# Antibody Fv variants against Arabidopsis NEDD8-specific protease 1

The target was NEDD8-specific protease 1 of Arabidopsis thaliana (UniProt Q9LSS7). Its binding site consisted mainly of loops, with a few helical residues.

Target sequence: MGNTSDDDKILSYEDVVLRRSDLDILNGPIFLNDRVIEFYLSFLSTVHSSTTISLIPPSIAFWISNCPDTEYLKDFMKPLNLRDKDLLILPVNDNSNVEVAEGGLHWSLLVYYKEANTFVHHDSYMGVNRWSAKQLFKAVSPFVSNGDASYKECTDTPQQKNGYDCGVFLLATARVICEWFSSGGMKNRDELWFANVKETVPDLVNHLREEILALIKKLMSESVSK

Starting Fv sequences: VH: QVQLQESGPGLVKPSQTLSLTCSFSGFSLSTSSVGVGWIRQPSGKGLEWLAYIYWDKAKSYNPSLKSRLTISKDTSKNQVSLKITSVTAADTAVYFCARYPASTFDYWGQGTLVTVSS VL: DIQMTQSTSSLSASVGDRVTITCRASQRITGWLAWYQQKPGKAVKLLIYIASSLQSGVPSRFSGSGSGTDYTLTISSLQQEDFATYFCQQQYSEPYTFGQGTKLEIK

Predicted complex (target, then binder):
Amino acid sequence: MGNTSDDDKILSYEDVVLRRSDLDILNGPIFLNDRVIEFYLSFLSTVHSSTTISLIPPSIAFWISNCPDTEYLKDFMKPLNLRDKDLLILPVNDNSNVEVAEGGLHWSLLVYYKEANTFVHHDSYMGVNRWSAKQLFKAVSPFVSNGDASYKECTDTPQQKNGYDCGVFLLATARVICEWFSSGGMKNRDELWFANVKETVPDLVNHLREEILALIKKLMSESVSK
Amino acid sequence: QVQLQESGPGLVKPSQTLSLTCSFSGFSLSTSSVGVGWIRQPSGKGLEWLAYIYWDKAKSYNPSLKSRLTISKDTSKNQVSLKITSVTAADTAVYFCARYPASTFDYWGQGTLVTVSS
Amino acid sequence: DIQMTQSTSSLSASVGDRVTITCRASQRITGWLAWYQQKPGKAVKLLIYIASSLQSGVPSRFSGSGSGTDYTLTISSLQQEDFATYFCQQQYSEPYTFGQGTKLEIK
Repeated sequence: MGNTSDDDKILSYEDVVLRRSDLDILNGPIFLNDRVIEFYLSFLSTVHSSTTISLIPPSIAFWISNCPDTEYLKDFMKPLNLRDKDLLILPVNDNSNVEVAEGGLHWSLLVYYKEANTFVHHDSYMGVNRWSAKQLFKAVSPFVSNGDASYKECTDTPQQKNGYDCGVFLLATARVICEWFSSGGMKNRDELWFANVKETVPDLVNHLREEILALIKKLMSESVSK
Repeated sequence: QVQLQESGPGLVKPSQTLSLTCSFSGFSLSTSSVGVGWIRQPSGKGLEWLAYIYWDKAKSYNPSLKSRLTISKDTSKNQVSLKITSVTAADTAVYFCARYPASTFDYWGQGTLVTVSS
Repeated sequence: DIQMTQSTSSLSASVGDRVTITCRASQRITGWLAWYQQKPGKAVKLLIYIASSLQSGVPSRFSGSGSGTDYTLTISSLQQEDFATYFCQQQYSEPYTFGQGTKLEIK
């Protein structure tokens, strides 16, 4: 499922090009691809337009996790300017084969919050991405802290009931955390966004595909009218 | 230590309602974000998923059997029940209950044989 | 509905052999596949989930692989206790469906 050689472009949004097949992915009970994930993260970036929030594209997070050379990683990370960010949203994928664009089986979310100096992993299926999340944490941590950031698995993360909605859980969780941050953030260092995620994400995931599809259609309409 | 055990009538006559109970320990639907599902295996055949009920009361049924199935839970007793109406010989099977965290069944009971025969 | 096919219904092997059991889905399930072991008179045991994740307590001689529509369960060195019927199950969408099973026998 996914990309074919005849798949027409339907929208250019920021650095993401969406294709007709991406609408089919959103309509169906189908695993979300990198393009839909990146599109919505880019949208959240514009909605919560802040110089202190960074929502990292899937391809960038993958590169960071799989870079074999510490010196090359340093050069790659410099232009990202992560030290200046108060909140980082990092998609996690378990893809171990760089030659297959859709090789991963599961999406999850790693979040860094500077005020708490803590990385939090949200996994909607039994923590299966814990290894991948820890690799990403280890790769990113030196560039946001002096190597002393905490890592936490959030055990209250809402759990998916099927094999195709992990990307939807990733995006819903990211959205709730961005909304939490934009509304003022931490009142309790031990609580952070966890209650908001637990209370909001289960209902949000029931509509999010429709919301994203409606958003894409709205943006397509605005493009055509010009 | 998660354990599940099925209980059922053993023998049921055609057209009657089959009632099954799953009793479990080592987890609770009030404190765990999981569910319990039912799977059956007719003699010499494969496994067929029937239904699940989740901690938040969400439930789902195999569409091929949906009109005849009812799943319910009693959280205080750590029990989940399944009823199948209007049984025929095709419903003869070993019936399993299993813990359902999501999309898979990680701990199973030993199964209970139900025979539908006149 | 997604149909799961295990083309081999019975497989004979000796203790110490490397054994592979295959499973094919009627459509892409993107690695959302589980493997189960069933022995007479015993509870069914989950071995592998999401194609390659080993369930806790399962010996490391069991491994899973595959993508798209084609999946395999491998037992790297067959032990006496591994005689059983093995089922695959797609975890991708309801109704959850199982393969017909592959019975593993000595000799």

Residues were numbered sequentially along each chain, not by an antibody scheme. The site included target Leu105 and His106, a largely hydrophobic patch formed by Tyr125, Met126 and Val128, and a polar loop from Asp156 to Tyr164. Each trial mutated the best design so far, called the incumbent, and was compared with it. All structures and effects on binding came from computation, and none was measured experimentally.

## 1. Light-chain Trp32 and Tyr96

Light-chain p.Trp32Ser/p.Tyr96Asp reduced predicted binding. In CDR-L1, Trp32 had rested against target Tyr125 and Gly163 and hydrogen-bonded to the backbone of Leu105 and Gly163. In CDR-L3, Tyr96 had bonded to the backbone of target Lys161. The variant could not be placed reliably on the target. Serine and aspartate were probably too short to replace these aromatic residues, although their effects were not separated.

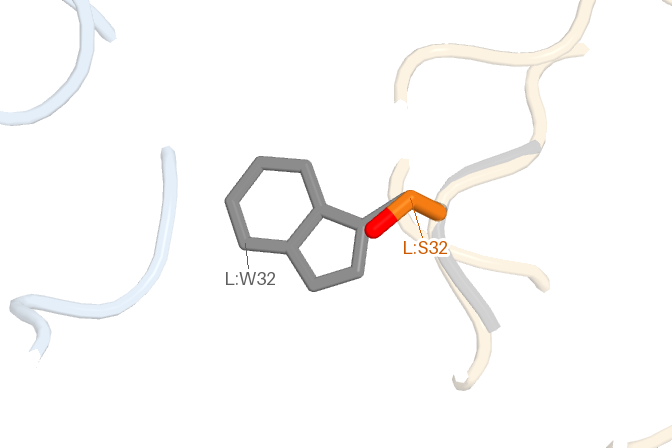
Light-chain p.Trp32Ser, with the old side chain (gray) overlaid on the new (orange) and no target residue (blue in other close-ups) near enough to draw. Dashes in these pictures mark polar contacts in a single prediction; the text follows the consensus of the predictions, so the two can differ.

## 2. Light-chain Thr30 and Trp32

Predicted affinity decreased with light-chain p.Thr30Lys/p.Trp32Pro. Thr30, in CDR-L1, had only grazed target Phe31 and Leu105, so more contacts were at stake at position 32. No dependable model of the complex emerged. Proline lacks both the broad ring and the hydrogen-bond donor of tryptophan and may have distorted the loop, but the lysine could also have contributed.

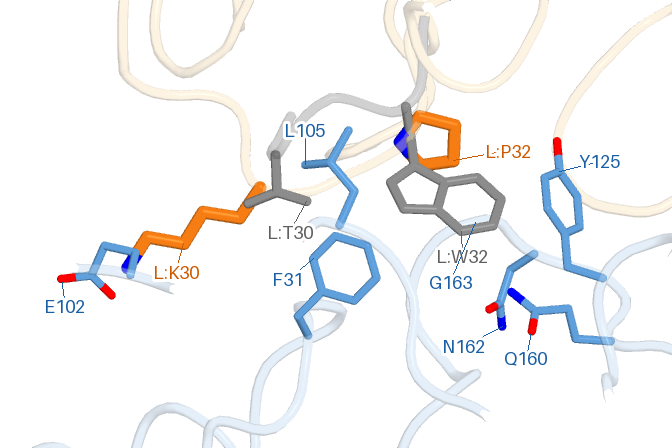
Light-chain p.Thr30Lys/p.Trp32Pro with target residues including Phe31, Leu105, Tyr125 and Gly163.

## 3. Light-chain Thr30 and Trp32

The light-chain p.Thr30Val/p.Trp32Phe variant was expected to be a weaker binder, and the starting design remained the incumbent. Valine preserved the shape of threonine, and phenylalanine kept an aromatic ring, but neither side chain could form hydrogen bonds. Losing the tryptophan's bonds to the target backbone was a plausible cause, though the binding geometry was too uncertain to confirm it.

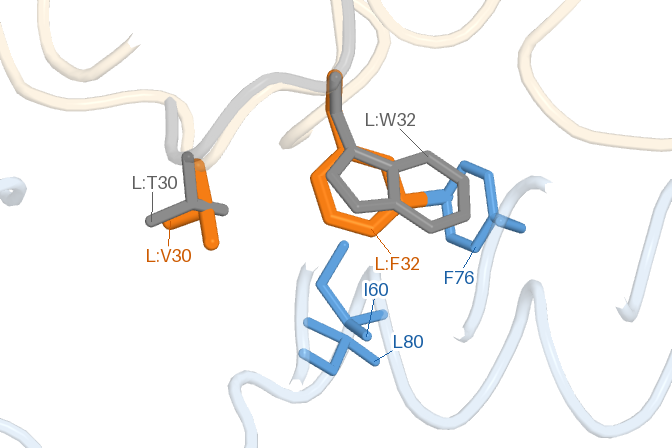
Light-chain p.Thr30Val/p.Trp32Phe, with the old binder overlaid on the new pose, beside target Ile60, Phe76 and Leu80.

## 4. Light-chain Gly31 and Trp32

Light-chain p.Gly31His/p.Trp32Tyr greatly increased predicted affinity, and the variant became the incumbent. Gly31 had made no consistent contact, whereas His31 lay against target Leu105. Tyr32 kept the packing against target Tyr125 and Gly163 and formed hydrogen bonds to His106 and Gln160 in place of the earlier backbone bonds.

The heavy chain also gained contacts: Ser33 bonded to target Asp156, Tyr54 bonded to the backbone of target Gln159, and Thr104 met target Met126. Light-chain Tyr49 and Ser93 lost their packing against target Tyr125 and Tyr164, respectively. A smaller ring that still carried a donor may have let the Fv settle differently, but neither mutation could be credited alone.

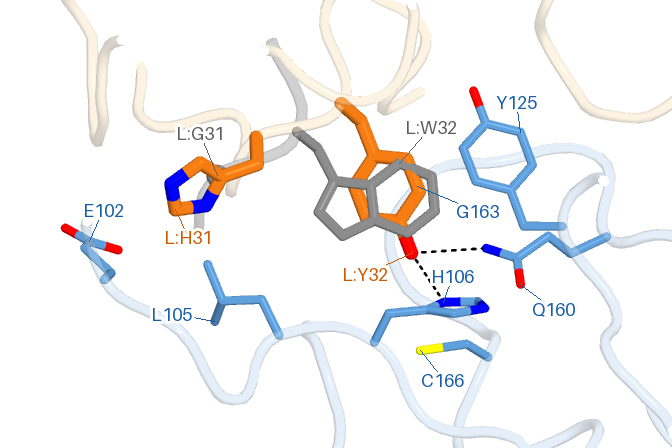
Light-chain p.Gly31His/p.Trp32Tyr with target residues including Leu105, His106, Tyr125 and Gln160.

## 5. Heavy-chain Pro101 and light-chain His31

With heavy-chain p.Pro101Val/light-chain p.His31Gly, predicted binding was sharply reduced. Pro101, in CDR-H3, had contacted target Met126, and His31 had covered target Leu105. The variant had no reliable bound arrangement. Glycine removed the histidine ring while valine relaxed the backbone constraint of proline, and either change might have accounted for the loss.

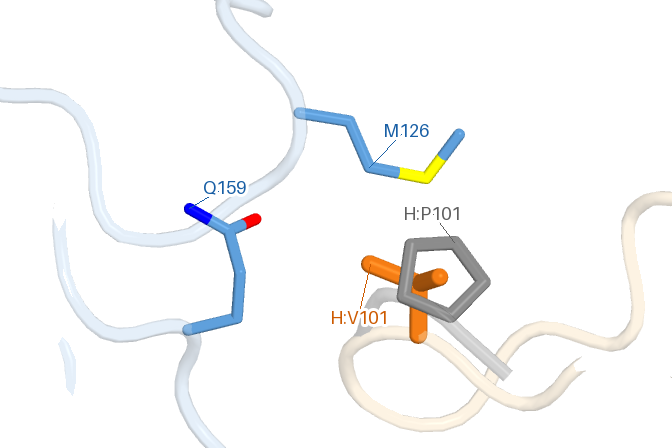
Heavy-chain p.Pro101Val with target Met126 and Gln159.

## 6. Heavy-chain Ser33

Heavy-chain p.Ser33Tyr caused a large decrease in predicted affinity. In CDR-H1, Ser33 had used both its backbone and its hydroxyl to hydrogen-bond with target Asp156. The contacts of the tyrosine could not be established. Its hydroxyl lies much farther from the backbone, and the intervening ring probably prevented the close approach that serine allowed.

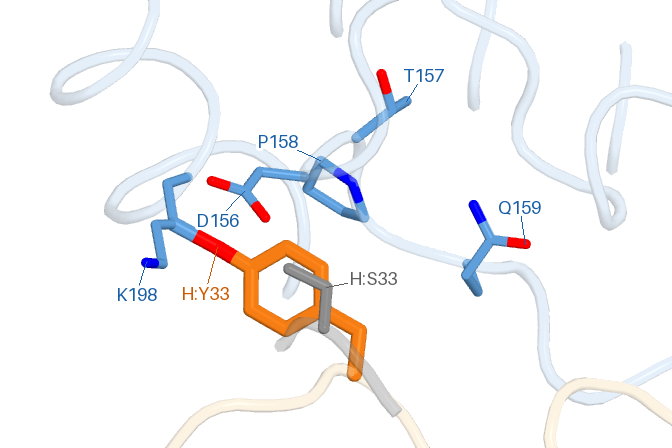
Heavy-chain p.Ser33Tyr with target Asp156 through Gln159 and Lys198.

## 7. Light-chain Gln91

Light-chain p.Gln91Asn was expected to give a much weaker binder. In the incumbent, this CDR-L3 glutamine made only marginal contact with target Tyr125, Asn162 and Gly163, and the asparagine variant yielded no trustworthy complex. These contacts did not explain why shortening the side chain by one methylene cost so much.

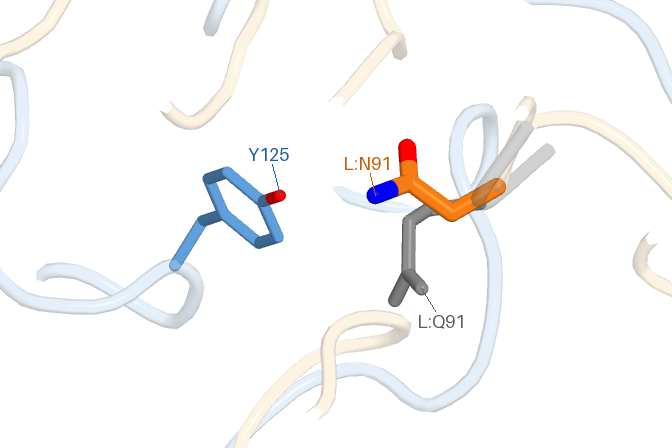
Light-chain p.Gln91Asn with target Tyr125.

## 8. Light-chain Gln91

Predicted binding was improved by light-chain p.Gln91Ser, which was carried forward. Ser91 replaced the glancing contacts of glutamine with a hydrogen bond to target Tyr125, and light-chain Tyr49 regained its packing against the same residue. Given the asparagine result, shortening alone was an unlikely explanation. A compact hydroxyl seemed to fit beside the target ring better than either amide.

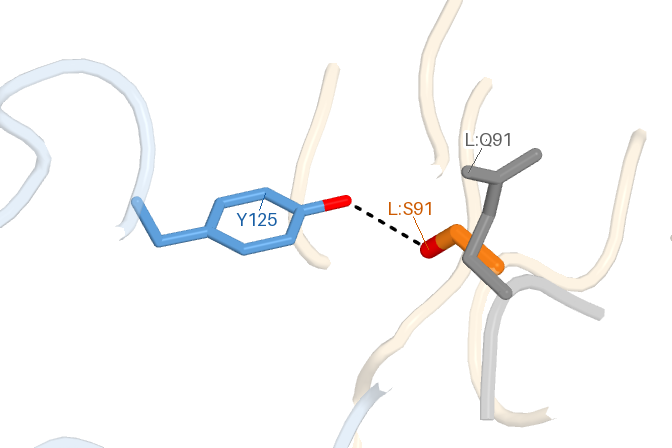
Light-chain p.Gln91Ser with target Tyr125.

## 9. Light-chain Tyr49

Light-chain p.Tyr49Glu left predicted binding essentially unchanged and was not retained. This framework tyrosine had lain across target Tyr125, Met126 and Val128 and bonded to the Met126 backbone. Glutamate instead formed a hydrogen bond to target Tyr125.

In the heavy chain, Ala102 gained contact with target Gln159, while Ser33 lost part of its bonding to target Asp156 and Pro101 lost its packing against target Met126. The gains apparently offset the losses, so a similar outcome concealed a rearranged interface.

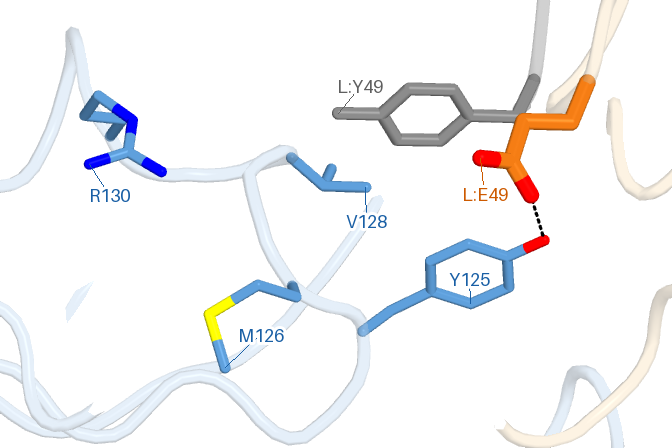
Light-chain p.Tyr49Glu with target Tyr125, Met126, Val128 and Arg130.

## 10. Heavy-chain Ala102

Predicted affinity fell steeply with heavy-chain p.Ala102Phe. This CDR-H3 alanine had sat against target Tyr125 and Met126, and the variant could not be positioned with confidence. Although the patch was hydrophobic, a space suited to a methyl group probably had no room for an added phenyl ring.

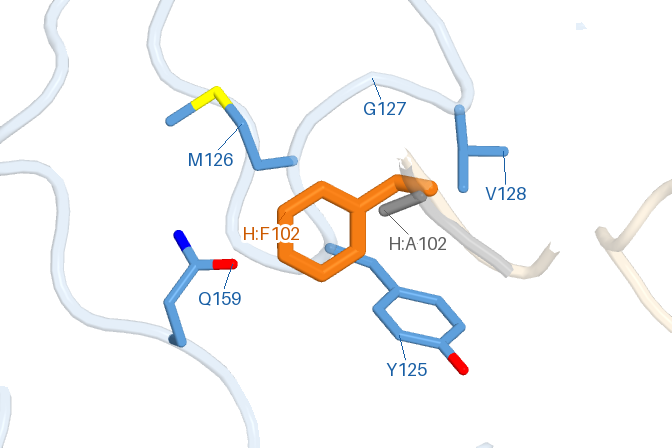
Heavy-chain p.Ala102Phe, with the old binder overlaid on the new pose, beside target Tyr125 through Val128 and Gln159.

## 11. Heavy-chain Tyr54 and light-chain Ile50

The heavy-chain p.Tyr54Asn/light-chain p.Ile50Phe variant was expected to be a much stronger binder and became the incumbent. In CDR-H2, Tyr54 had leaned on target Lys161, which Asn54 scarcely reached. In CDR-L2, Phe50 kept the same target partners as isoleucine, Tyr125 and Val128, while neighboring light-chain Tyr49 lost its packing against Tyr125.

The flat phenyl ring may have covered this patch better than a branched side chain. However, the contacts did not clearly explain so large a gain, and neither mutation was tested alone.

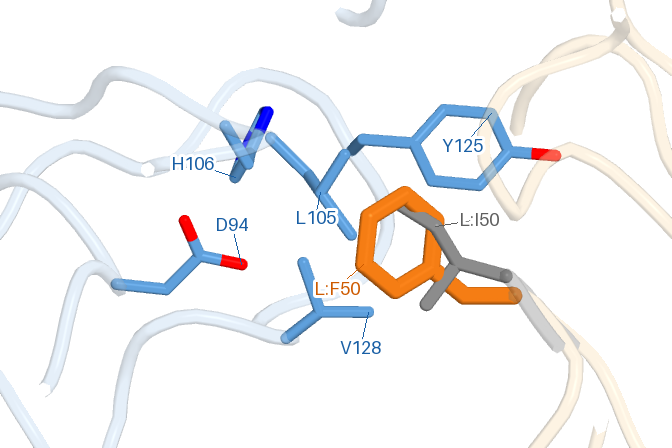
Light-chain p.Ile50Phe with target Asp94, Leu105, His106, Tyr125 and Val128.

## 12. Heavy-chain Ser33 and light-chain Tyr92

Heavy-chain p.Ser33Lys/light-chain p.Tyr92His greatly reduced predicted binding. Lys33 gave up the hydrogen bonds to target Asp156, instead lying against target Lys198 and forming a salt bridge with Glu199. In CDR-L3, His92 kept the backbone bond to target Gly163 but lost the tyrosine's packing against Gly163 and Tyr164.

Elsewhere in the heavy chain, Ser103 and Thr104 lost hydrogen bonds to target Tyr125, Trp55 lost its packing against target Lys198, and Asp56 approached the like charge of target Asp203. New packing by heavy-chain Asn54 and Thr104, even with the salt bridge, apparently could not compensate. The share due to each mutation remained unknown.

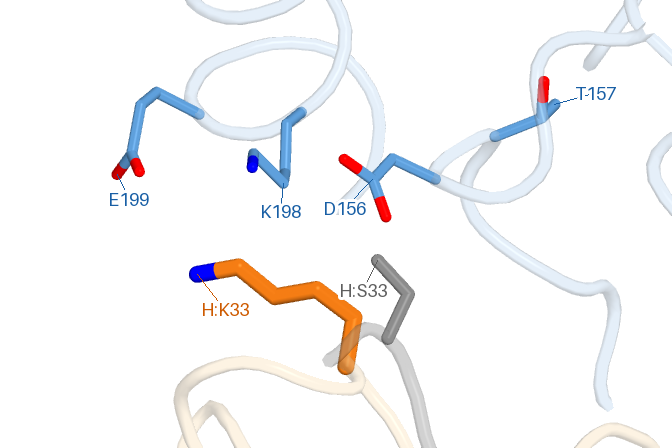
Heavy-chain p.Ser33Lys with target Asp156, Thr157, Lys198 and Glu199.

## 13. Light-chain Phe50

Predicted affinity stayed about the same with light-chain p.Phe50Tyr, so the incumbent kept phenylalanine. Both rings contacted target Tyr125 and Val128, and the added hydroxyl found no hydrogen-bond partner on the target. The backbone of heavy-chain Ser33 lost its bond to target Asp156 without evident cost. The ring itself appeared to be the useful feature at light-chain position 50.

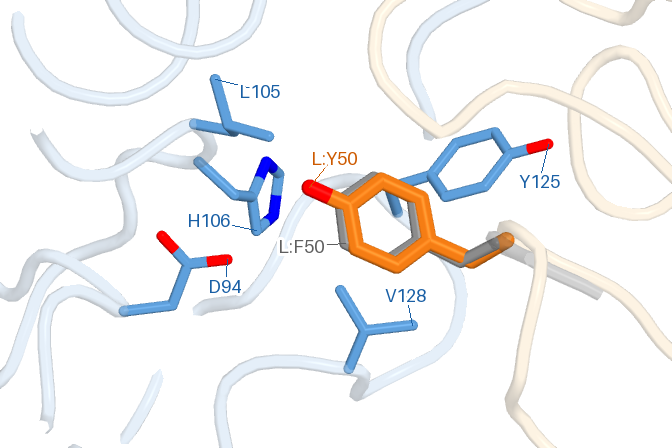
Light-chain p.Phe50Tyr with target Asp94, Leu105, His106, Tyr125 and Val128.

## 14. Heavy-chain Ser103

Heavy-chain p.Ser103Glu was expected to produce a far weaker binder. In CDR-H3, Ser103 had hydrogen-bonded to target Tyr125 and rested against Lys161. No reliable complex was obtained with glutamate. Despite the nearby positive charge, a longer side chain may have crowded the interface or buried a carboxylate without suitable partners.

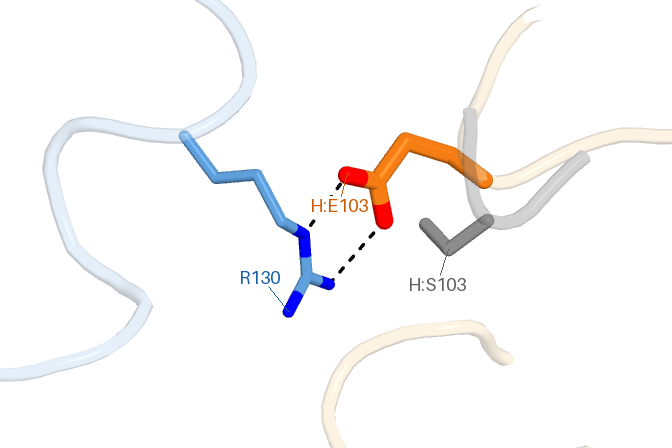
Heavy-chain p.Ser103Glu, with the old binder overlaid on the new pose, beside target Arg130.

## Best design and target preferences

The best design was the variant from trial 11, with a confidently modelled interface and far higher predicted affinity than the start. It carried heavy-chain p.Tyr54Asn and light-chain p.Gly31His/p.Trp32Tyr/p.Ile50Phe/p.Gln91Ser.

Final Fv sequences: VH: QVQLQESGPGLVKPSQTLSLTCSFSGFSLSTSSVGVGWIRQPSGKGLEWLAYINWDKAKSYNPSLKSRLTISKDTSKNQVSLKITSVTAADTAVYFCARYPASTFDYWGQGTLVTVSS VL: DIQMTQSTSSLSASVGDRVTITCRASQRITHYLAWYQQKPGKAVKLLIYFASSLQSGVPSRFSGSGSGTDYTLTISSLQQEDFATYFCQQSYSEPYTFGQGTKLEIK

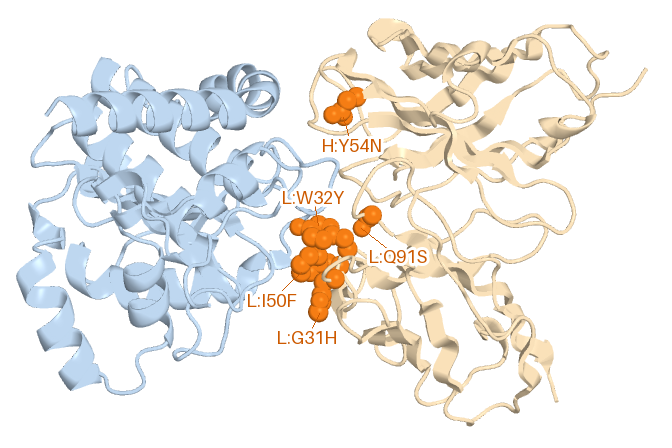
The final complex, with the target in pale blue, the binder in pale orange and side chains that differ from the start as orange spheres.

The predictions favored surrounding target Tyr125 and its hydrophobic neighbors with aromatic rings and small side chains. The rings came from light-chain Tyr32 and phenylalanine or tyrosine at light-chain position 50. Light-chain Ser91 and heavy-chain Ser103 and Thr104 supplied compact hydroxyls, while heavy-chain Pro101 and Ala102 fitted against target Met126. Light-chain His31, introduced together with Tyr32, covered target Leu105, and light-chain position 49 tolerated either tyrosine or glutamate.

Along the polar loop, the favored design held target Asp156 with heavy-chain Ser33, target Gln160 with light-chain Tyr32, and the target backbone at Gly163 and Lys161 with light-chain Tyr92 and Tyr96. Heavy-chain Tyr52 and Trp55 added aromatic packing against target Lys161 and Lys198, respectively.

The predictions disfavored the bulky or charged replacements tried at heavy-chain positions 33, 102 and 103, as well as asparagine at light-chain position 91. On the less direct evidence of paired mutations, they also argued against giving up heavy-chain Pro101, light-chain His31, the CDR-L3 tyrosines or a hydrogen-bonding aromatic residue at light-chain position 32.